Mutational series of a minibinder against SdhE

The target is the FAD assembly factor SdhE from Gammaproteobacteria.

Target sequence: MLSESEFKRIRWACRRGMLELDLMMVPYVEDRFATLSEEDQHRFVRLLECEDTELFKWFLGKDSPEDPEHALIVNDIISYAKSK

Starting minibinder, 93 residues: QSVFARFGSPERAFALFEYVRGGPRGSPELRAEFIRRVRLVPREALDRLRDEMARLFLERLRVFAQGLSEATVADFARRTAADFVENVVKPLQ

A model of the two together, with the target as the first chain:
Amino acid sequence: MLSESEFKRIRWACRRGMLELDLMMVPYVEDRFATLSEEDQHRFVRLLECEDTELFKWFLGKDSPEDPEHALIVNDIISYAKSK
Amino acid sequence: QSVFARFGSPERAFALFEYVRGGPRGSPELRAEFIRRVRLVPREALDRLRDEMARLFLERLRVFAQGLSEATVADFARRTAADFVENVVKPLQ
Repeated sequence: MLSESEFKRIRWACRRGMLELDLMMVPYVEDRFATLSEEDQHRFVRLLECEDTELFKWFLGKDSPEDPEHALIVNDIISYAKSK
Repeated sequence: QSVFARFGSPERAFALFEYVRGGPRGSPELRAEFIRRVRLVPREALDRLRDEMARLFLERLRVFAQGLSEATVADFARRTAADFVENVVKPLQ
């Protein structure tokens, strides 16, 4: 179970400063992250270690991550953004 | 007169705002230029700055945001601009 301080750290880390990345990830963390399984929460935390240029091309939809762990979360972030 | 005239162009203003937010292209020189220019914006123009920033953010995000609803993207742009004015610009005034 994630603590309040861990959630605050993750919320801070998902703000990349690039407007497009913030559009995709900030609402996801605020609205959906807490409802994920612990396994998917860890996948999201590991995704945050990727470079902004990689995240950008994945969220744009031109490329998919080679790592299936990244692909699972990237697809969930995109699905959530489109459901809004 | 447009608030963005103090930055030279809307494109220049956006680049400076993004660098200050800590984007991948941040630099101390661009941050210092941003601070100098934002201090020239009169306090009575801050609401207009916020509104014009929101429009600029929305226009950029429309190019990116395939499949997302217009309302979602517009709301994000508006909140981001408001947050920037309240938490970055006003403290420099």

Each effect reported here comes from a computed assessment of a predicted interface, so neither structures nor outcomes are measured.

1. The first round makes F64H in the starting design. Phe64, on binder helix 4, lies against target Glu20, Leu23, Met24, Phe56, Phe59 and Leu60. The mutation is predicted to diminish binding, and the starting design remains the incumbent. His64 retains Glu20, Phe56 and Leu60 but loses the others, while binder Leu68 gains contact with target Lys82. A smaller, more polar ring probably covers this largely hydrophobic patch less well.

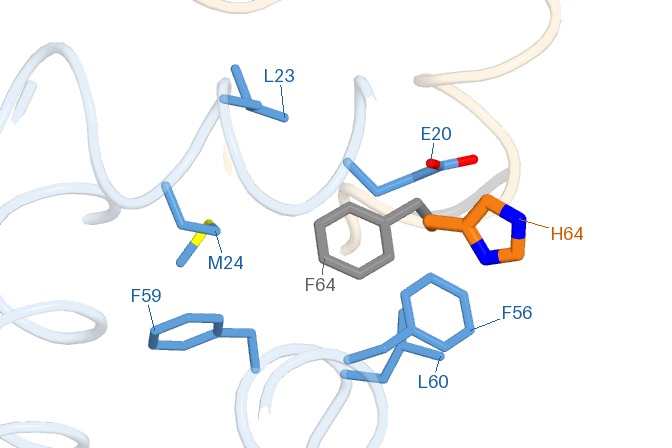
F64H, with the old side chain in gray, the new one in orange, and target Glu20, Leu23, Met24, Phe56, Phe59 and Leu60 in blue. Each close-up shows one of several predicted models, with close polar atoms joined by dashes; only those that persist from model to model count as bonds in the text.

2. A13F replaces an alanine on binder helix 2 that has no consistent contact with the target. The change is expected to help, and this variant becomes the incumbent. Phe13 makes no lasting target contact either, although binder Glu18 now rests against target Met18. The benefit may be indirect, perhaps through the seating of helix 2.

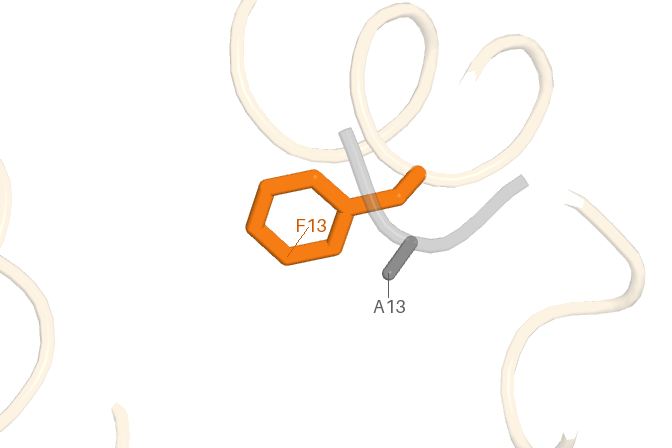
A13F, with no target residue near enough to be drawn.

3. F64H is now made in the Phe13 background, where binder Phe64 still meets target Glu20, Leu23, Met24, Phe56, Phe59 and Leu60. It is expected to hurt and is not kept. Histidine again gives up Leu23, Met24 and Phe59, and binder Leu68 again reaches target Lys82; binder Glu18 also draws away from target Met18 and Glu20. The repeated pattern supports a need for a broad nonpolar side chain here.

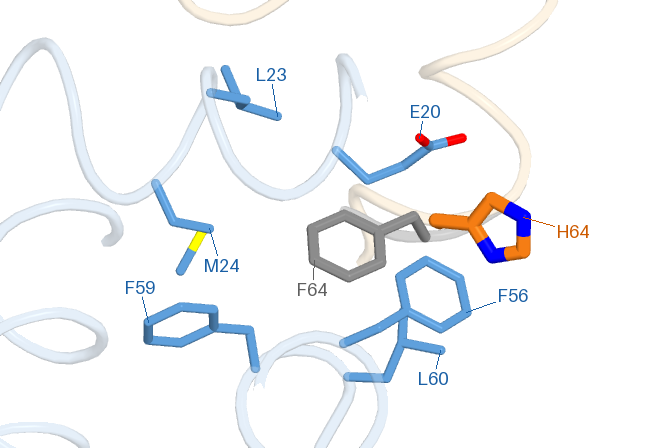
F64H beside target Glu20, Leu23, Met24, Phe56, Phe59 and Leu60.

4. L61F alters a leucine on binder helix 4 that sits against target Leu19, Glu20 and Leu23. Predicted binding is greatly diminished, so the incumbent stands. The variant cannot be placed reliably on the target, leaving its contacts unknown. One plausible reading is that a rigid aromatic ring fits poorly in the space leucine occupies.

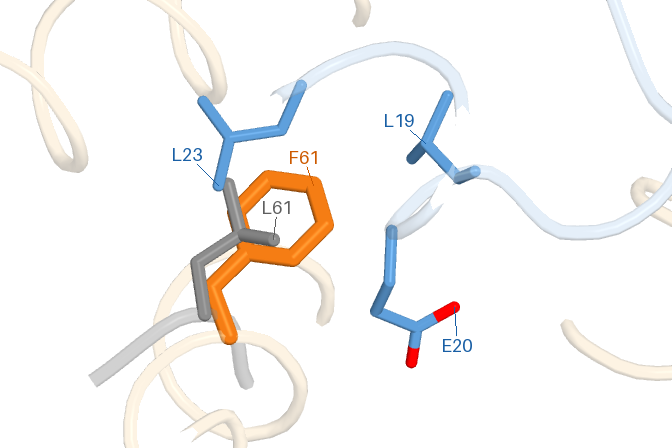
L61F with target Leu19, Glu20 and Leu23.

5. This round combines R21S/V41I. Arg21, on binder helix 2, forms a salt bridge with target Asp22, touches Gly17 and lies near the similarly charged Arg15; Val41, in a binder loop, has no regular target partner. Predicted binding is about the same, and neither mutation is carried forward. Ser21 only grazes Gly17, Ile41 stays off the interface, and binder Glu18 parts from target Met18 and Glu20. Relief of repulsion from Arg15 may offset the lost salt bridge.

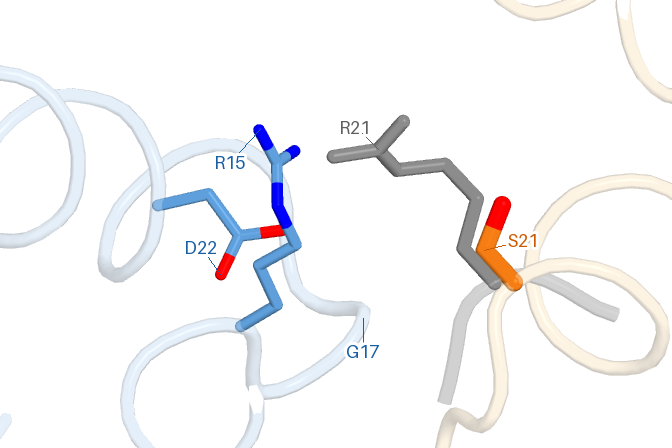
R21S with target Arg15, Gly17 and Asp22.

6. R60E/T72V changes binder helices 4 and 5. Arg60 lies against target Leu19 and Glu20 and forms a salt bridge with the latter, while Thr72 touches target Lys84 and hydrogen-bonds to its backbone. The pair is expected to hurt and is dropped. Glu60 scarcely reaches Glu20, and Val72, lacking a hydroxyl, keeps the Lys84 contact without the hydrogen bond. Binder Leu68 gains target Lys82, and binder Glu18 loses target Met18. Either missing polar interaction could contribute.

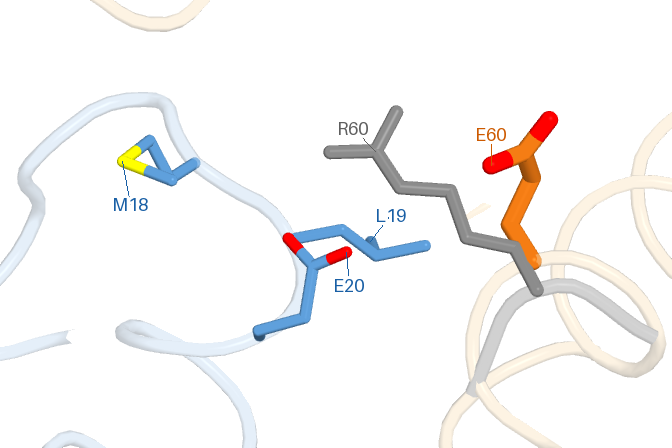
R60E with target Met18, Leu19 and Glu20.

7. R60M alone replaces the binder arginine that contacts target Leu19 and pairs with Glu20. It is predicted to diminish binding sharply, and the incumbent is retained. Met60 has only a glancing contact with Glu20; binder Glu18 and Phe64 lose target Met18 and Leu23, respectively. Both replacements of Arg60 remove the salt bridge, which suggests that it matters. The contacts do not establish why neutral methionine fares worse than the charge-reversed double mutant.

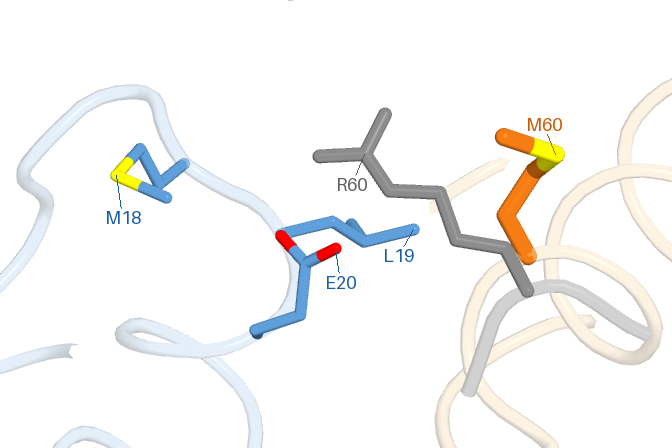
R60M with target Met18, Leu19 and Glu20.

8. R21Q puts a neutral amide in place of binder Arg21, which touches target Gly17, pairs with Asp22 and sits close to Arg15. Little change in binding is expected, and arginine stays. Gln21 preserves the Gly17 contact but has neither charge interaction. As with serine, the lost attraction and the lost repulsion may roughly cancel.

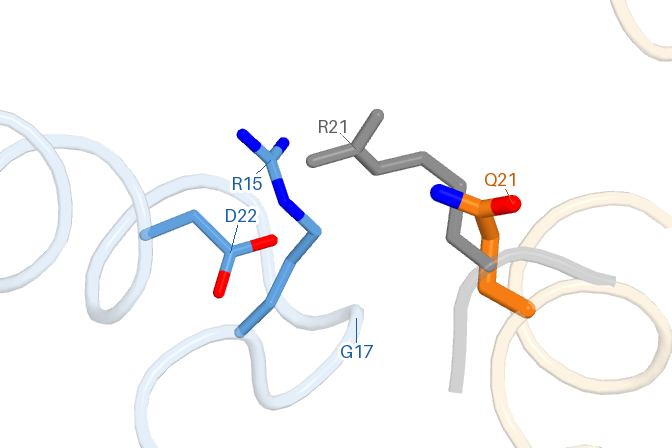
R21Q with target Arg15, Gly17 and Asp22.

9. P24A/L68F changes two binder loop residues. Pro24 has no persistent target contact, whereas Leu68 touches target Leu23 and Ala81. Together the mutations are predicted to diminish binding, and both are set aside. Phe68 keeps those partners and adds target Met24 and Lys82, but binder Arg60 loses its close packing against target Leu19 and Glu20. The larger ring may shift helix 4, or removing proline may loosen its loop; this round cannot separate the two.

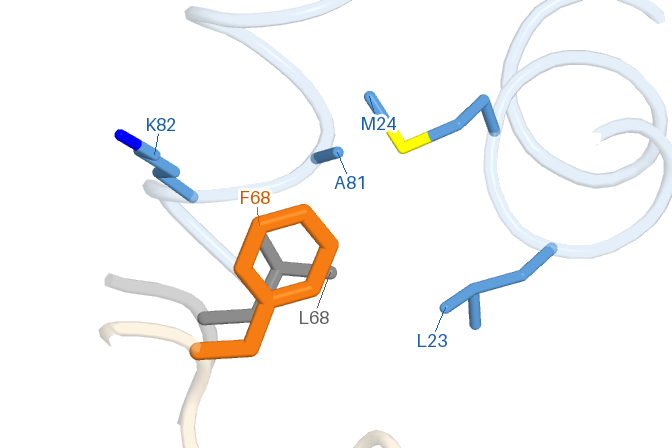
L68F with target Leu23, Met24, Ala81 and Lys82.

10. L61W/F76W introduces two tryptophans. Binder Leu61 contacts target Leu19, Glu20 and Leu23, and Phe76, on binder helix 5, contacts target Asp22 and Leu23. The combination is expected to hurt severely and is not adopted. No dependable arrangement of the complex emerges. Crowding around Leu23, which both positions touch, is a possible cause, though neither mutation can be singled out.

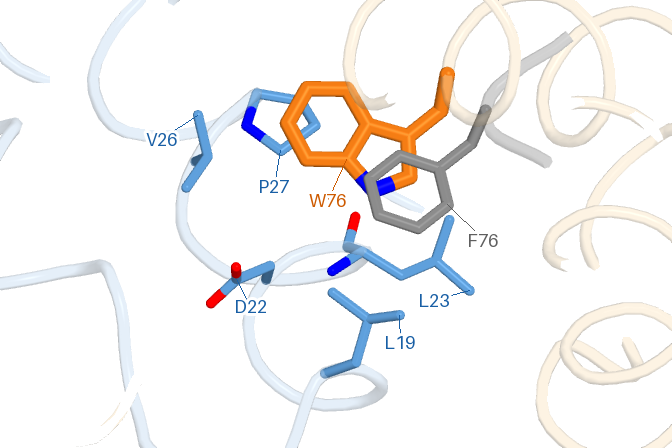
F76W with target Leu19, Asp22, Leu23, Val26 and Pro27.

11. F76L exchanges the binder ring that lies against target Asp22 and Leu23 for a smaller aliphatic group. This is predicted to diminish binding greatly, so Phe76 remains. Leu76 holds only Leu23. Binder Thr72 loses its hydrogen bond to target Lys84, and binder Glu18 and Arg60 lose target Met18 and Leu19, respectively, although binder Leu68 gains target Lys82. Such scattered changes suggest that the ring helps to seat the binder as a whole.

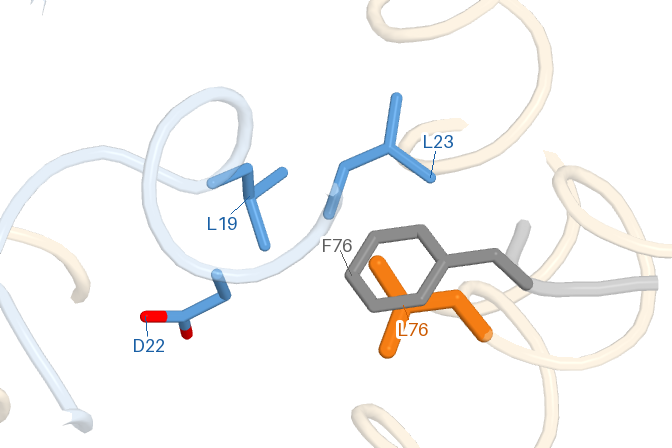
F76L with target Leu19, Asp22 and Leu23.

12. Both mutations in F57Y/F64I fall on binder helix 4. Phe57 touches target Leu19, and Phe64 covers target Glu20, Leu23, Met24, Phe56, Phe59 and Leu60. The variant is expected to hurt binding badly, and the incumbent holds. Its position on the target is too uncertain for contacts to be assigned. Poorer coverage by Ile64 would agree with the histidine results, but the new hydroxyl on Tyr57 could also be responsible.

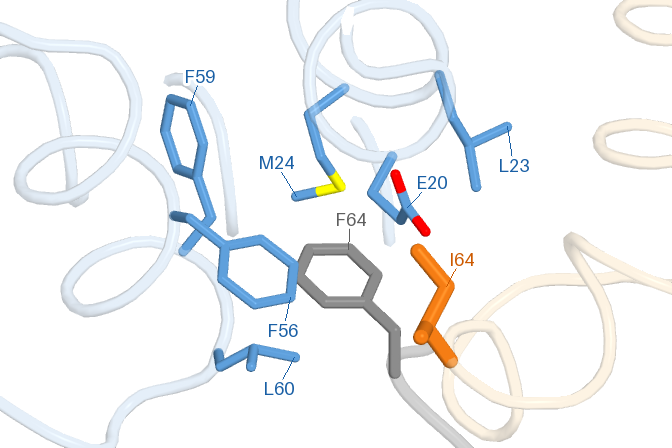
F64I with target Glu20, Leu23, Met24, Phe56, Phe59 and Leu60.

13. F4L/L68I alters Phe4, on binder helix 1 and without a stable target contact, and binder Leu68, which meets target Leu23 and Ala81. The pair is predicted to boost binding and joins A13F in the new incumbent. Leu4 remains off the interface, and Ile68 touches only Ala81. Binder Arg60 no longer lies snugly against target Leu19 and Glu20, and binder Glu18 moves away from the like charge of Glu20. Reduced repulsion may contribute, but the contacts offer no clear explanation, and neither mutation can be credited alone.

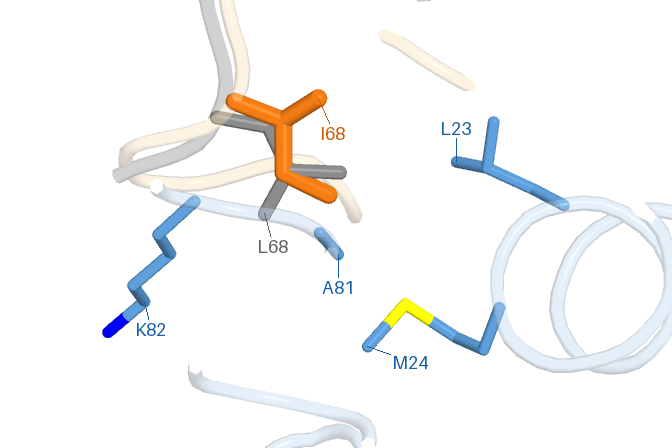
L68I with target Leu23, Met24, Ala81 and Lys82.

14. F17L changes Phe17 on binder helix 2, which in the current incumbent rests against target Leu19. The mutation is expected to hurt and is not retained. Leu17 makes no sustained target contact, and binder Glu18 loses target Met18. Leucine is probably too short to reach Leu19 from this position.

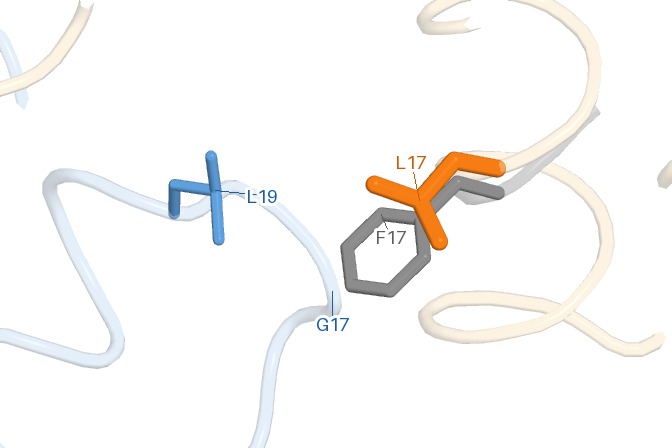
F17L with target Gly17 and Leu19.

15. L61Y places tyrosine where binder Leu61 meets target Leu19, Glu20 and Leu23. Binding is predicted to be much diminished, and leucine is kept. The modelled complex is too uncertain to interpret in detail. As with the earlier aromatic substitutions here, excess bulk is a likely problem, and burying a hydroxyl could add to the cost.

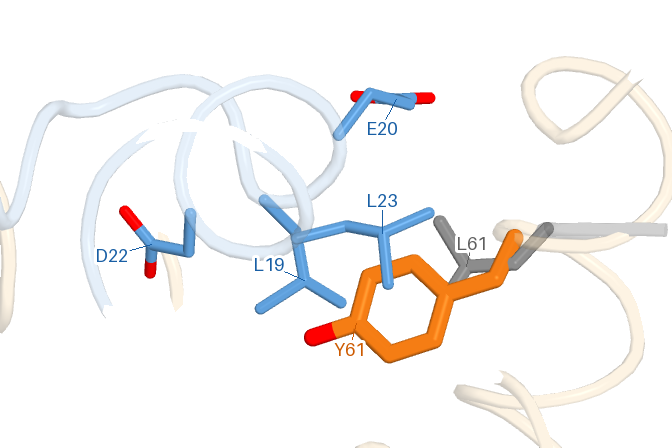
L61Y with target Leu19, Glu20, Asp22 and Leu23.

16. L61F is made in the incumbent carrying F4L/A13F/L68I, where Leu61 has the same target partners, Leu19, Glu20 and Leu23. It is expected to hurt greatly and is discarded. This time contacts can be assigned: Phe61 touches Leu19 and Leu23 but not Glu20. Binder Phe64 loses target Leu23, binder Phe76 gains target Pro27, and binder Glu18 leaves target Met18 and approaches the negative charge of Glu20. The ring seems to fit only by disturbing its surroundings.

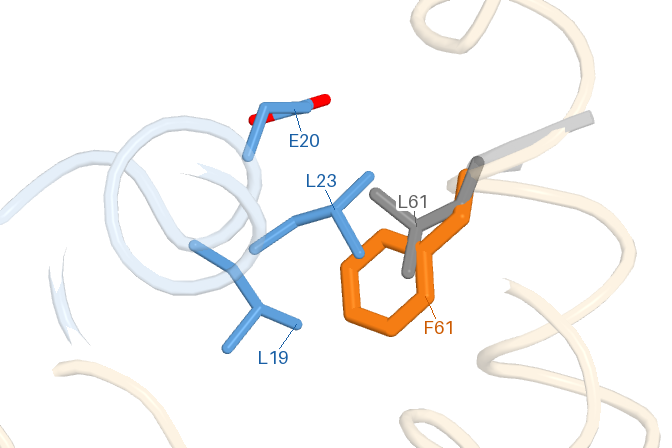
L61F beside target Leu19, Glu20 and Leu23.

17. G67W/T80F adds aromatic side chains at two binder positions. Gly67, in a loop, just brushes target Lys82, and Thr80, on helix 5, has marginal contact with target Leu19. The pair is predicted to diminish binding steeply, leaving the incumbent in place. No trustworthy binding geometry is obtained. Either ring might clash with the target, or the loop may depend on the backbone freedom of glycine.

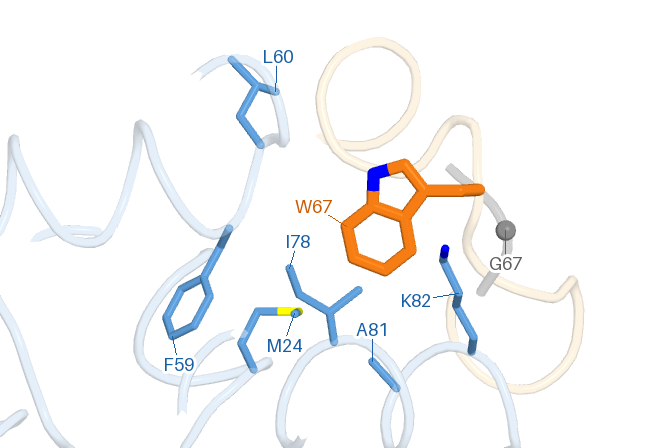
G67W with target Met24, Phe59, Leu60, Ile78, Ala81 and Lys82.

18. R21S is tested alone, in a background where binder Arg21 lies directly against the positively charged target Arg15. Binding is expected to be essentially unchanged, and the mutation is not taken up. Ser21 makes only faint contact with target Gly17, and binder Glu18 loses target Met18. Together with rounds 5 and 8, this suggests that Arg21 contributes little on balance.

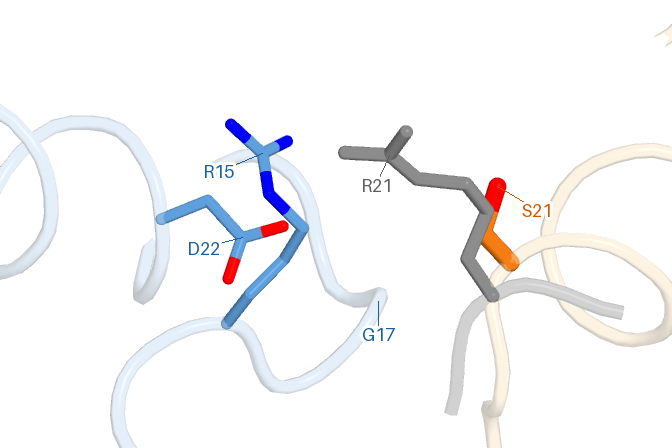
R21S beside target Arg15, Gly17 and Asp22.

19. F17Y adds a hydroxyl to the binder ring that contacts target Leu19. It is predicted to boost binding, and the variant becomes the incumbent. Tyr17 keeps the Leu19 contact, while binder Ser69 loses a hydrogen bond to the backbone of target Lys84. Comparison with F17L suggests that aromatic reach matters here. No new hydrogen bond to the target appears, so the contacts do not explain the advantage over phenylalanine.

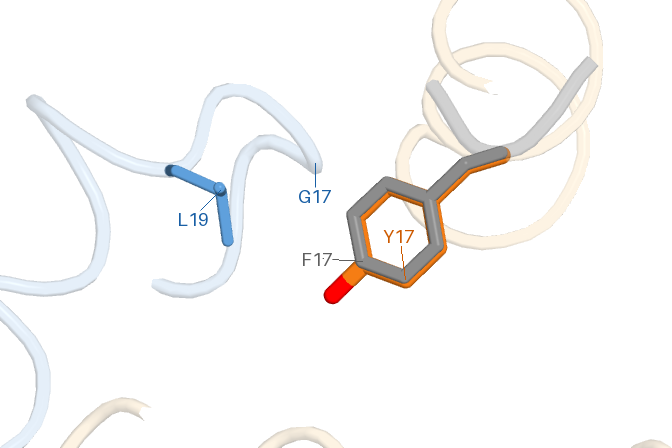
F17Y with target Gly17 and Leu19.

The best design of the series carries F4L/A13F/F17Y/L68I. Together these mutations are predicted to boost binding greatly over the starting design, and the interface is modelled with confidence.

Final sequence: QSVLARFGSPERFFALYEYVRGGPRGSPELRAEFIRRVRLVPREALDRLRDEMARLFLERLRVFAQGISEATVADFARRTAADFVENVVKPLQ

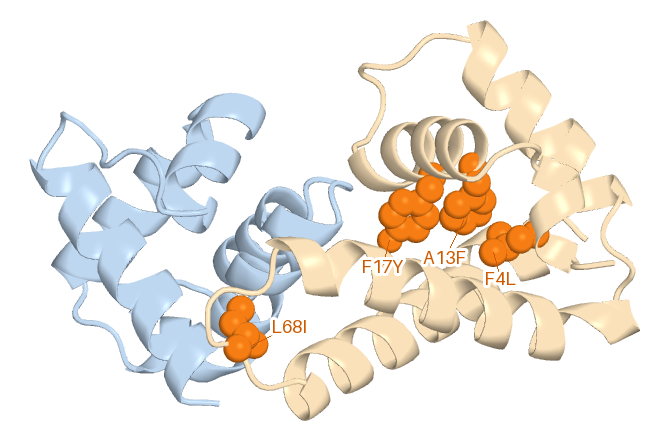
The final complex, with the target in pale blue, the binder in pale orange, and the side chains changed by F4L/A13F/F17Y/L68I as orange spheres.

For this target, the predictions favor a closely fitted hydrophobic surface around target Leu19 and Leu23, extending to Met24, Phe56, Phe59 and Leu60. Three binder positions appear to carry it: leucine at 61, against both target leucines; phenylalanine at 64, across the broad nonpolar patch; and phenylalanine at 76, against target Asp22, Leu23 and Pro27. Binder Phe14, Tyr17 and Phe57 gather around target Leu19, with tyrosine preferred to phenylalanine, and phenylalanine to leucine, at 17.

Among polar contacts, the predictions favor arginine at binder position 60, paired with target Glu20. The hydrogen bond from binder Thr72 to the target Lys84 backbone may also be worth keeping, although it is never tested alone, whereas binder position 21 accepts arginine, glutamine or serine. Phenylalanine at binder position 13 is favored despite lacking direct contact, and Leu4 and Ile68 are supported only as a pair. The changes to avoid in the binder are aromatic rings at 61, smaller or more polar side chains at 64, a smaller one at 76, loss of the positive charge at 60, and large rings introduced together at 67 and 80.